# Engineering a nanobody against a propanediol dehydratase reactivation factor

The target was the small subunit of the factor that reactivates propanediol dehydratase, and the binder was a nanobody. All structures and binding outcomes described here came from computational prediction, not from measurement.

Target sequence: MSLTEMTRPAILLLADTAAKQSGWRQLLLGMEEEGIPFVINDMDQQAMPLADRAHLAASVSPLSVGIAVGTEDIAVHDPHLPAHQPLFVLTRYPSRPAEEIRRLGCNAARLVKGLPFK

Starting nanobody: DVQLVESGGGLVQPGGSLRLSCAYSGSFNNNVRMDWYRQAPGKERELVAGIVRNRIFGADSTNYADSVKGRFTISRDSAKNTVYLQMNSLKPEDTAVYYCNAFVLVGGSLHQYWGQGTQVTVSS

Predicted complex (target, then binder):
Amino acid sequence: MSLTEMTRPAILLLADTAAKQSGWRQLLLGMEEEGIPFVINDMDQQAMPLADRAHLAASVSPLSVGIAVGTEDIAVHDPHLPAHQPLFVLTRYPSRPAEEIRRLGCNAARLVKGLPFK
Amino acid sequence: DVQLVESGGGLVQPGGSLRLSCAYSGSFNNNVRMDWYRQAPGKERELVAGIVRNRIFGADSTNYADSVKGRFTISRDSAKNTVYLQMNSLKPEDTAVYYCNAFVLVGGSLHQYWGQGTQVTVSS
Repeated sequence: MSLTEMTRPAILLLADTAAKQSGWRQLLLGMEEEGIPFVINDMDQQAMPLADRAHLAASVSPLSVGIAVGTEDIAVHDPHLPAHQPLFVLTRYPSRPAEEIRRLGCNAARLVKGLPFK
Repeated sequence: DVQLVESGGGLVQPGGSLRLSCAYSGSFNNNVRMDWYRQAPGKERELVAGIVRNRIFGADSTNYADSVKGRFTISRDSAKNTVYLQMNSLKPEDTAVYYCNAFVLVGGSLHQYWGQGTQVTVSS
């Protein structure tokens, strides 16, 4: 598929390379359930806190929603908010029920669509 | 292809001010975020301040490390393709090499570019 420079708007997800995707896969299924496309990029987190990475992702994403996945936490952000104040944070996600992780993905997609959160 | 050139570093006494500049060979647009990082001797590189255009409101969004809030201000001049770091109330612990950094989203891939750095020394 040819990208017409920026052909497909998508939620940008910045993932820590140490975060096993099996632990946050339900996040992706939530966005897929809501029908909002996403792209995943790996990112070194040493110099940038998780909330700031999520804000970066939101600010550069064509859909104005960004996600950062760390080894323990997930942040969802909006360019309107100050960088250290993410819209959602799911702490200790590896130990949470799958449906909480999936709902976070659904809500990231609903932020794009302007729908009420689940 | 993206080039970043920092300037404005130097020696300054505690309590003093400096203004760093980062000239950017490329257009500022919605897909670019510009940051200042610093690295003190024997320490890891840390984010100091960042600026990115808020796509929804057309205004810049900024962020700062806690250690510099209220003292440092990041800004940009789109006509000159330049990002500034105004550093006030400088302390010896601000001594570091300061690096300009750009994040550019191209076709769904996030690219990162670094300048060569400029030395800031705060010493009596």

Residues are numbered sequentially along each chain, without an antibody numbering scheme. The site on the target spanned a helix bearing Leu56, Ser59 and Val60, strands bearing Leu12, Leu14 and Asn41, and loops bearing Met43, Met48, Pro79 and His80. Every swap was made in the binder, and each design was compared with the template, the best sequence up to that point.

## 1. Position 105

The first design swapped leucine 105 to arginine in CDR3, where the leucine had rested against the target's Leu12 and Val60. It came out far behind in the prediction and was discarded. No reliable binding arrangement emerged, probably because a charged group is costly to bury among hydrocarbon side chains.

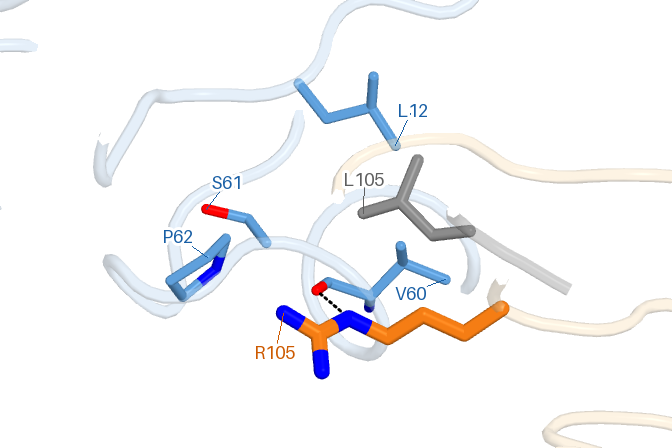
Leu105 to arginine near target Leu12 and Val60, with the old side chain gray, the new one orange and target residues blue. Only one of the repeated predictions is pictured each time, with dashes for its possible hydrogen bonds; the discussion ignores those that don't recur across predictions.

## 2. Position 103

Phenylalanine 103, a CDR3 residue lying against the target's Met43, Met48 and Leu56, was changed to leucine. The prediction put this design far behind, so phenylalanine stayed. The binder's placement became uncertain, suggesting that a smaller side chain could not replace the broad aromatic ring.

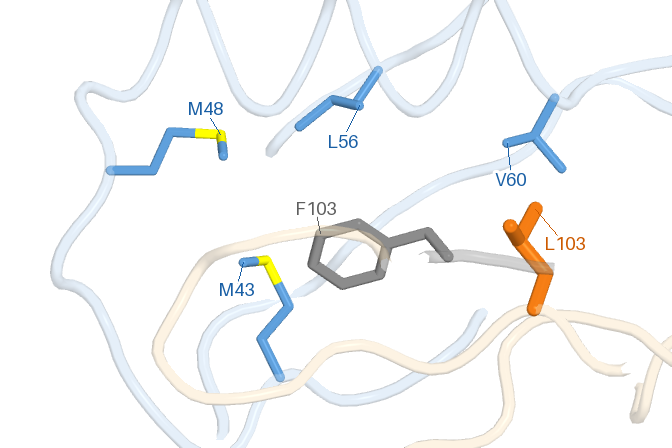
Phe103 to leucine beside target Met43, Met48 and Leu56.

## 3. Position 105

Next came leucine 105 to isoleucine, again at the contact with target Leu12 and Val60. This design finished behind in the prediction and was dropped. It had no dependable docked structure. Isoleucine is as hydrophobic as leucine but branches nearer the backbone, so shape probably mattered as well as polarity.

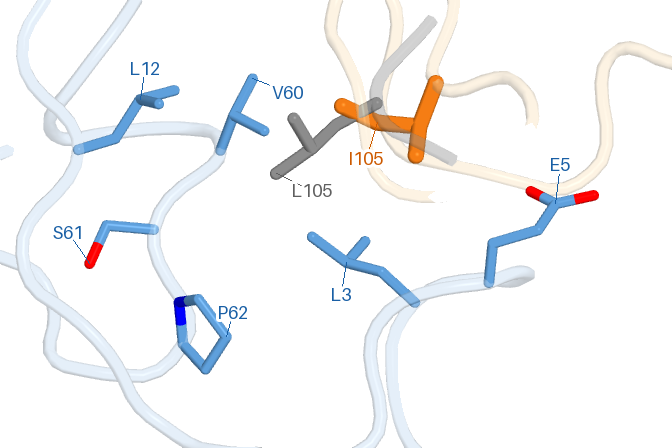
Leu105 to isoleucine near target Leu12, Val60 and Pro62.

## 4. Position 110

Leucine 110 in CDR3 was swapped to threonine. Its side chain had touched target Leu14, while its backbone hydrogen-bonded to target Asn41. The design fell far behind in the prediction, leaving the template unchanged. Its docking was unresolved; short, polar threonine probably covered the hydrophobic surface poorly.

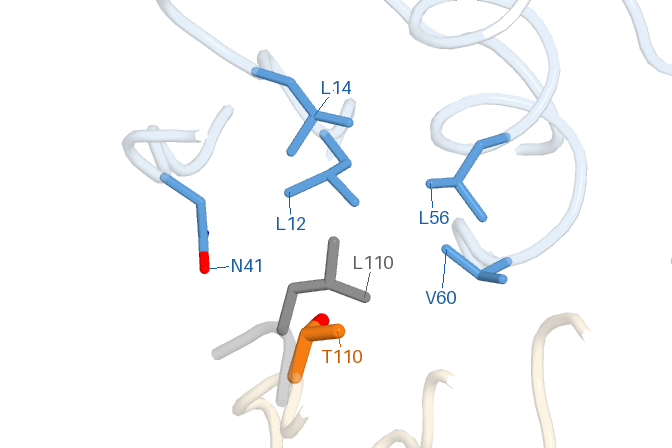
Leu110 to threonine, overlaid on the template's pose, near target Leu14, Asn41 and Leu56.

## 5. Positions 31, 55 and 57

This design combined asparagine 31 to phenylalanine, arginine 55 to alanine and phenylalanine 57 to threonine. Asn31 had grazed target Val60, Arg55 had hydrogen-bonded to the backbone of target Ser61, and Phe57 had leaned on target His80. Together they came out far behind in the prediction and were set aside. No trustworthy complex formed, and the loss could not be assigned to one swap.

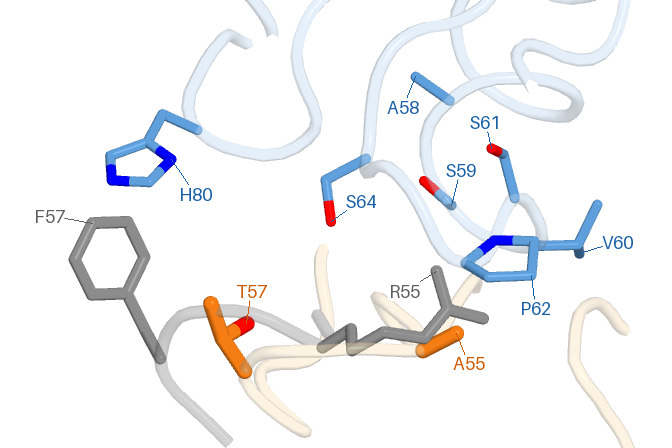
Arg55 to alanine and Phe57 to threonine, overlaid on the template's pose, near target Ser61 and His80.

## 6. Position 110

Leucine 110, the partner of target Leu14 and Asn41, was changed to glutamine. Again the prediction left the design far behind, and leucine remained. The binder found no settled position. Glutamine has more reach than threonine, so its polar amide was the likely difficulty.

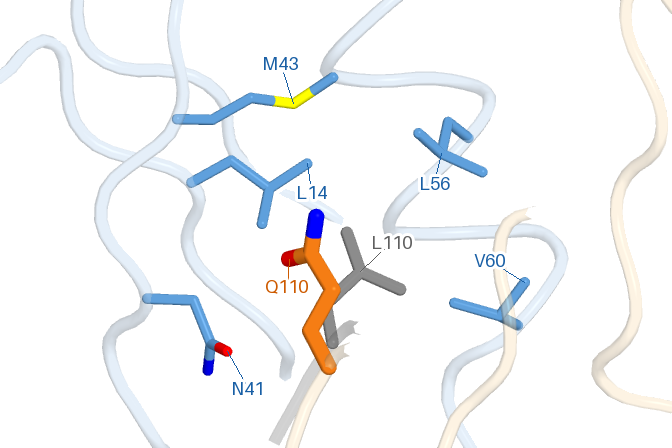
Leu110 to glutamine, overlaid on the template's pose, near target Leu14, Asn41 and Leu56.

## 7. Position 29

Asparagine 29 in CDR1, which had no consistent contact with the target, was swapped to serine. This design came out ahead in the prediction and became the template. Serine only brushed target Thr4 and Met6, but the binder shifted: its Asn31 settled against target Val60, and its Leu105 gained packing and a backbone hydrogen bond with target Thr7. The smaller residue may have made room for that movement.

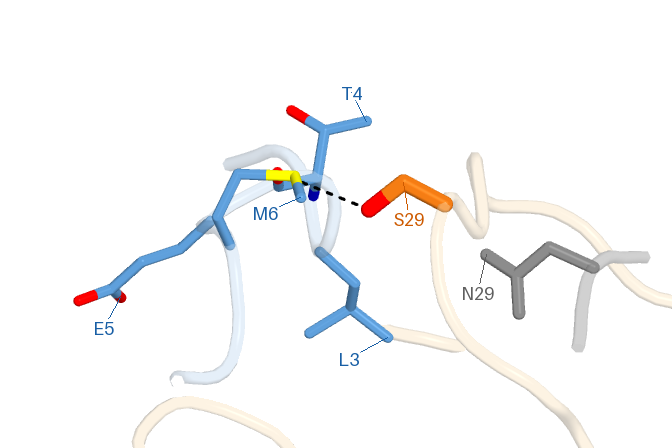
Asn29 to serine near target Thr4 and Met6, with the old binder overlaid on the new pose.

## 8. Positions 31, 110 and 113

The swaps were asparagine 31 to serine, leucine 110 to isoleucine and tyrosine 113 to asparagine. Asn31 had touched target Val60 and hydrogen-bonded to the backbone of target Ser59. Leu110's backbone had bonded to target Asn41, and Tyr113 had no regular partner. The combination landed far behind in the prediction and was not kept. Without a credible docked structure, the individual effects remained unclear.

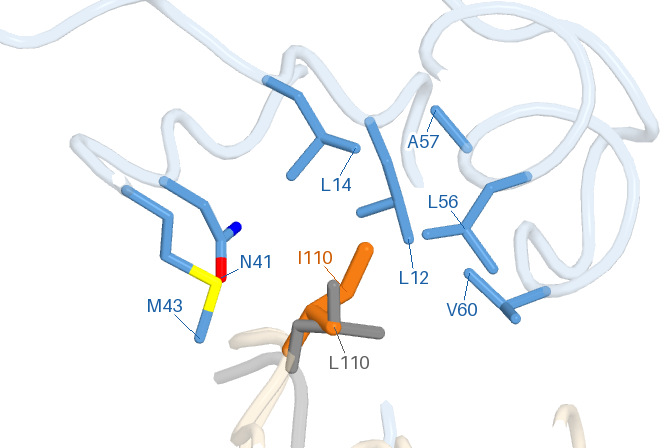
Leu110 to isoleucine among target Leu12, Leu14, Asn41 and Leu56.

## 9. Positions 29, 31 and 109

This design changed serine 29 back to asparagine, asparagine 31 to serine and serine 109 to asparagine. Ser29 had skimmed target Thr4 and Met6, Asn31 had held target Ser59 and Val60, and Ser109 had grazed target Asn41. In the prediction it came out behind, so the template stood.

Asn109 hydrogen-bonded to target Asn41, and in the shifted complex the binder's Arg33 formed a salt bridge with target Asp52. However, Ser31 made no lasting contact, and binder Leu105 left target Thr7. These losses may have outweighed the gains.

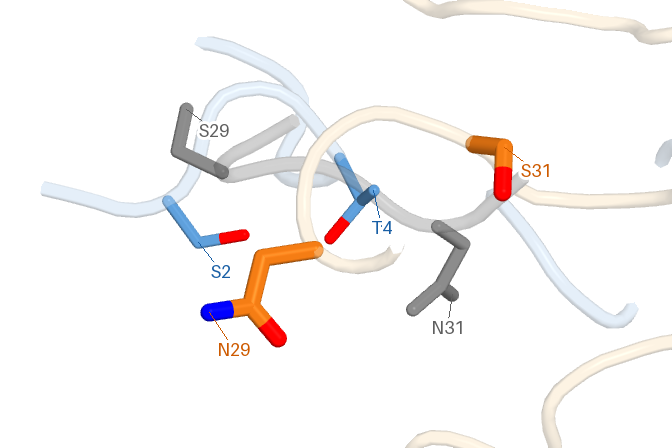
Asn31 to serine and Ser29 to asparagine near target Ser2 and Thr4, with the old binder overlaid on the new pose.

## 10. Positions 55, 108 and 109

Arginine 55 was swapped to alanine, glycine 108 to aspartate and serine 109 to threonine. Arg55 by now had no steady partner, Gly108's backbone bonded to target Asn41, and Ser109 lightly touched that same residue. The trio moved ahead in the prediction and was carried forward.

Asp108 kept the backbone bond and added packing against target Val39, while Ala55 and Thr109 made little or no contact. The binder shifted, giving its Arg33 a salt bridge and its Asn63 a hydrogen bond with target Asp52, although its Leu105 left target Thr7 and Leu12. Better pairing of the acidic Asp52 plausibly helped, but no single swap could be credited.

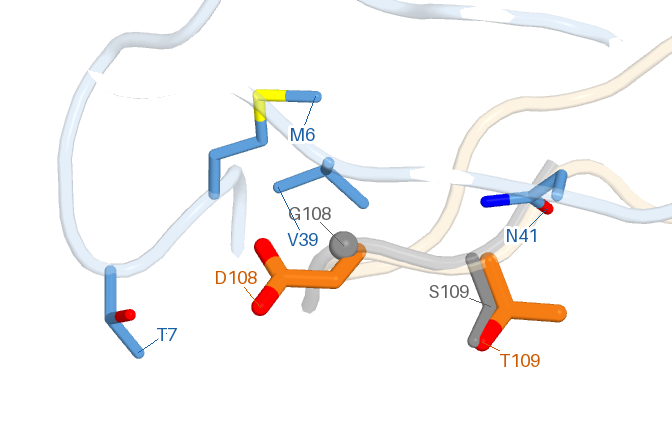
Gly108 to aspartate and Ser109 to threonine near target Thr7, Val39 and Asn41.

## 11. Position 26

Glycine 26, a CDR1 residue without stable target contact, was changed to aspartate. The prediction placed the design behind, and glycine was retained. Aspartate just reached target Leu3, while the Asn63 bond to target Asp52 and the Leu110 contact with target Leu56 disappeared. Losing glycine's flexibility may have disturbed the fit, although the local contact explained little.

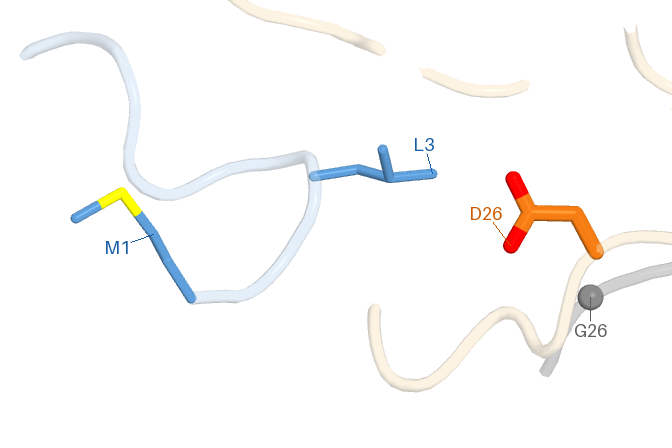
Gly26 to aspartate near target Met1 and Leu3.

## 12. Position 110

Leucine 110 was swapped to isoleucine, this time alone. The leucine had lain against target Leu14 and Leu56, with its backbone bonded to target Asn41. The design came out far behind in the prediction and was abandoned.

Isoleucine kept target Leu14 and Asn41 but traded Leu56 for Leu12 and Val60. The binder moved, its Arg33 and Asn63 lost their bonds to target Asp52, and its Phe103 left target Met48. Taken with threonine and glutamine, this suggested that the position needed both leucine's hydrophobicity and its shape.

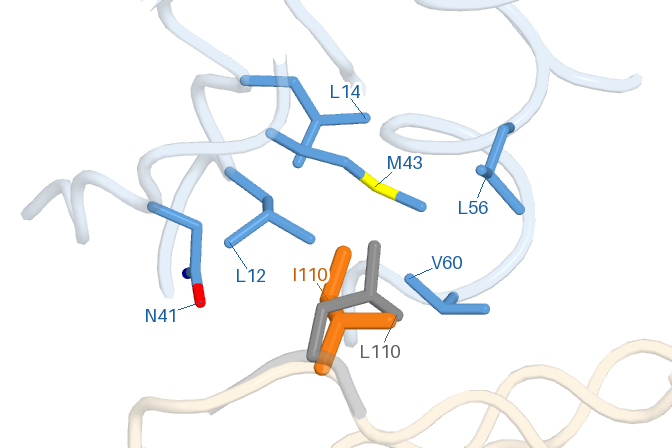
Leu110 to isoleucine among target Leu12, Leu14, Leu56 and Val60.

## 13. Position 54

Asparagine 54 in CDR2, in only glancing contact with target Pro79, was changed to isoleucine. This design pulled ahead in the prediction and became the template. Isoleucine sat against the proline, whose nonpolar ring probably suited it better than an amide. The binder's Val32 and Ala55 also closed onto target Val60, and Ala55 formed a hydrogen bond with target Ser59, backbone to backbone.

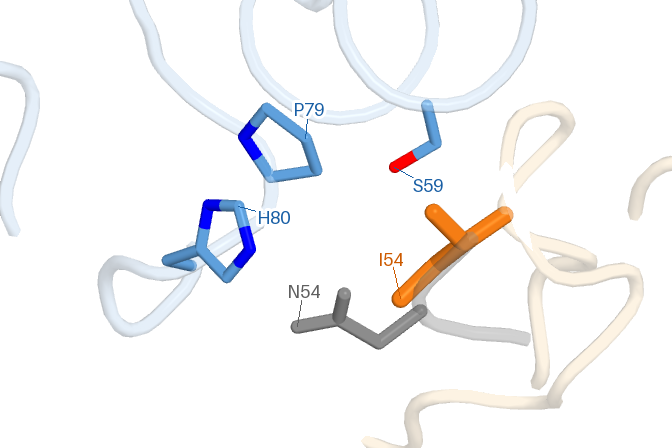
Asn54 to isoleucine near target Ser59, Pro79 and His80.

## 14. Position 32

Valine 32 in CDR1, nestled against target Thr4 and Val60, was swapped to leucine. The prediction put the design far behind, so valine stayed. Leucine held neither contact, and the binder's Ala55 lost target Val60 while its Leu105 lost target Thr4. The longer side chain probably did not fit the space.

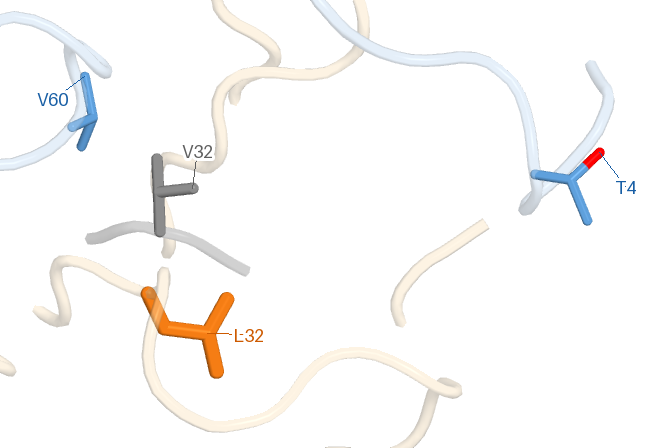
Val32 to leucine near target Thr4 and Val60.

## 15. Positions 33, 55 and 108

This design combined arginine 33 to histidine, alanine 55 to glycine and aspartate 108 to glycine. Arg33 had paired with target Asp52 and lain along Met48 and Leu56. Ala55 had engaged target Ser59 and Val60, and Asp108 had contacted target Thr7, Val39 and Asn41. The design came out far behind in the prediction and was discarded.

In the shifted complex, His33 kept target Leu56 and bonded to target Ser59, but the salt bridge was gone. Gly55 lost its contacts, and Gly108 retained only the backbone bond to target Asn41. Any of these losses could have contributed.

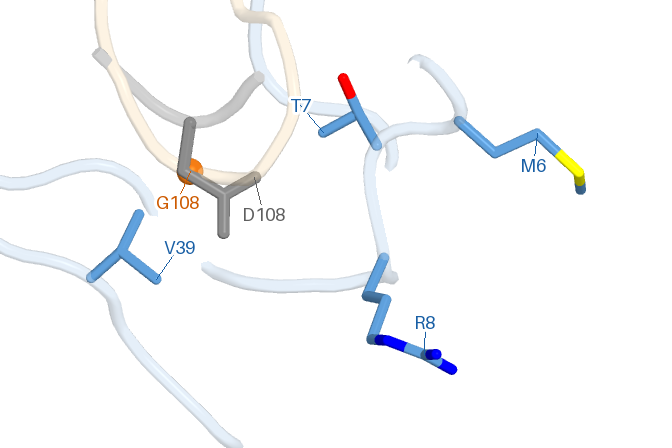
Asp108 to glycine near target Thr7, Arg8 and Val39.

## 16. Position 109

Threonine 109, at the fringe of target Asn41, was changed to valine. The design came out about level in the prediction, and the template was kept. Valine touched Asn41 just as lightly, suggesting that the threonine hydroxyl contributed little.

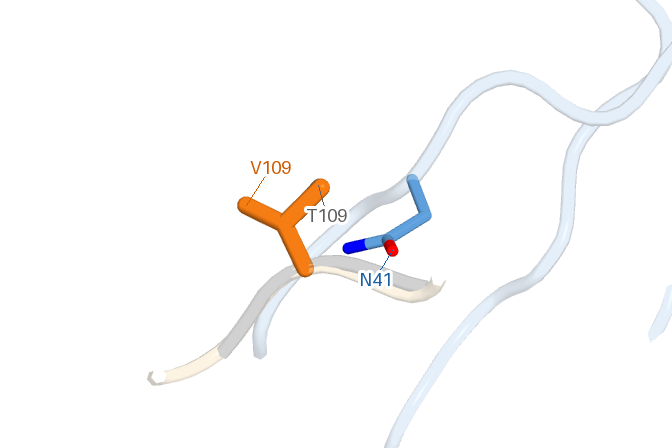
Thr109 to valine beside target Asn41.

## The resulting nanobody

Design 13 was the best overall, carrying Ser29, Ile54, Ala55, Asp108 and Thr109. It came out far ahead of the starting nanobody in the prediction, with a confidently modelled interface.

Final sequence: DVQLVESGGGLVQPGGSLRLSCAYSGSFSNNVRMDWYRQAPGKERELVAGIVRIAIFGADSTNYADSVKGRFTISRDSAKNTVYLQMNSLKPEDTAVYYCNAFVLVGDTLHQYWGQGTQVTVSS

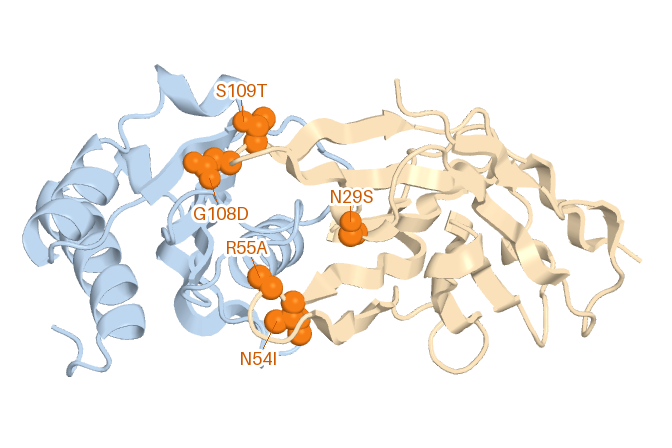
The whole final complex, with the target pale blue, the binder pale orange and side chains that differ from the start as orange spheres.

## What the target wants from a binder

The predictions favored a precisely shaped hydrophobic core in CDR3: aromatic Phe103 against target Met43, Met48 and Leu56, Leu105 against target Val60, and Leu110 against target Leu14 and Leu56. Around it they favored compact Val32 at target Val60, nonpolar Ile54 at target Pro79, and small Ser29 at the edge.

The best design also paired Arg33 and Asn63 with target Asp52, bonded Asp108 to target Thr7, and joined the backbone of positions 108 and 110 to target Asn41, although no swap isolated these interactions. Position 109 accepted threonine or valine.

The predictions argued against charged or polar groups in the core, a smaller side chain at 103, a longer one at 32, and aspartate at 26. Even the seemingly conservative swap of leucine to isoleucine was disfavored at both 105 and 110.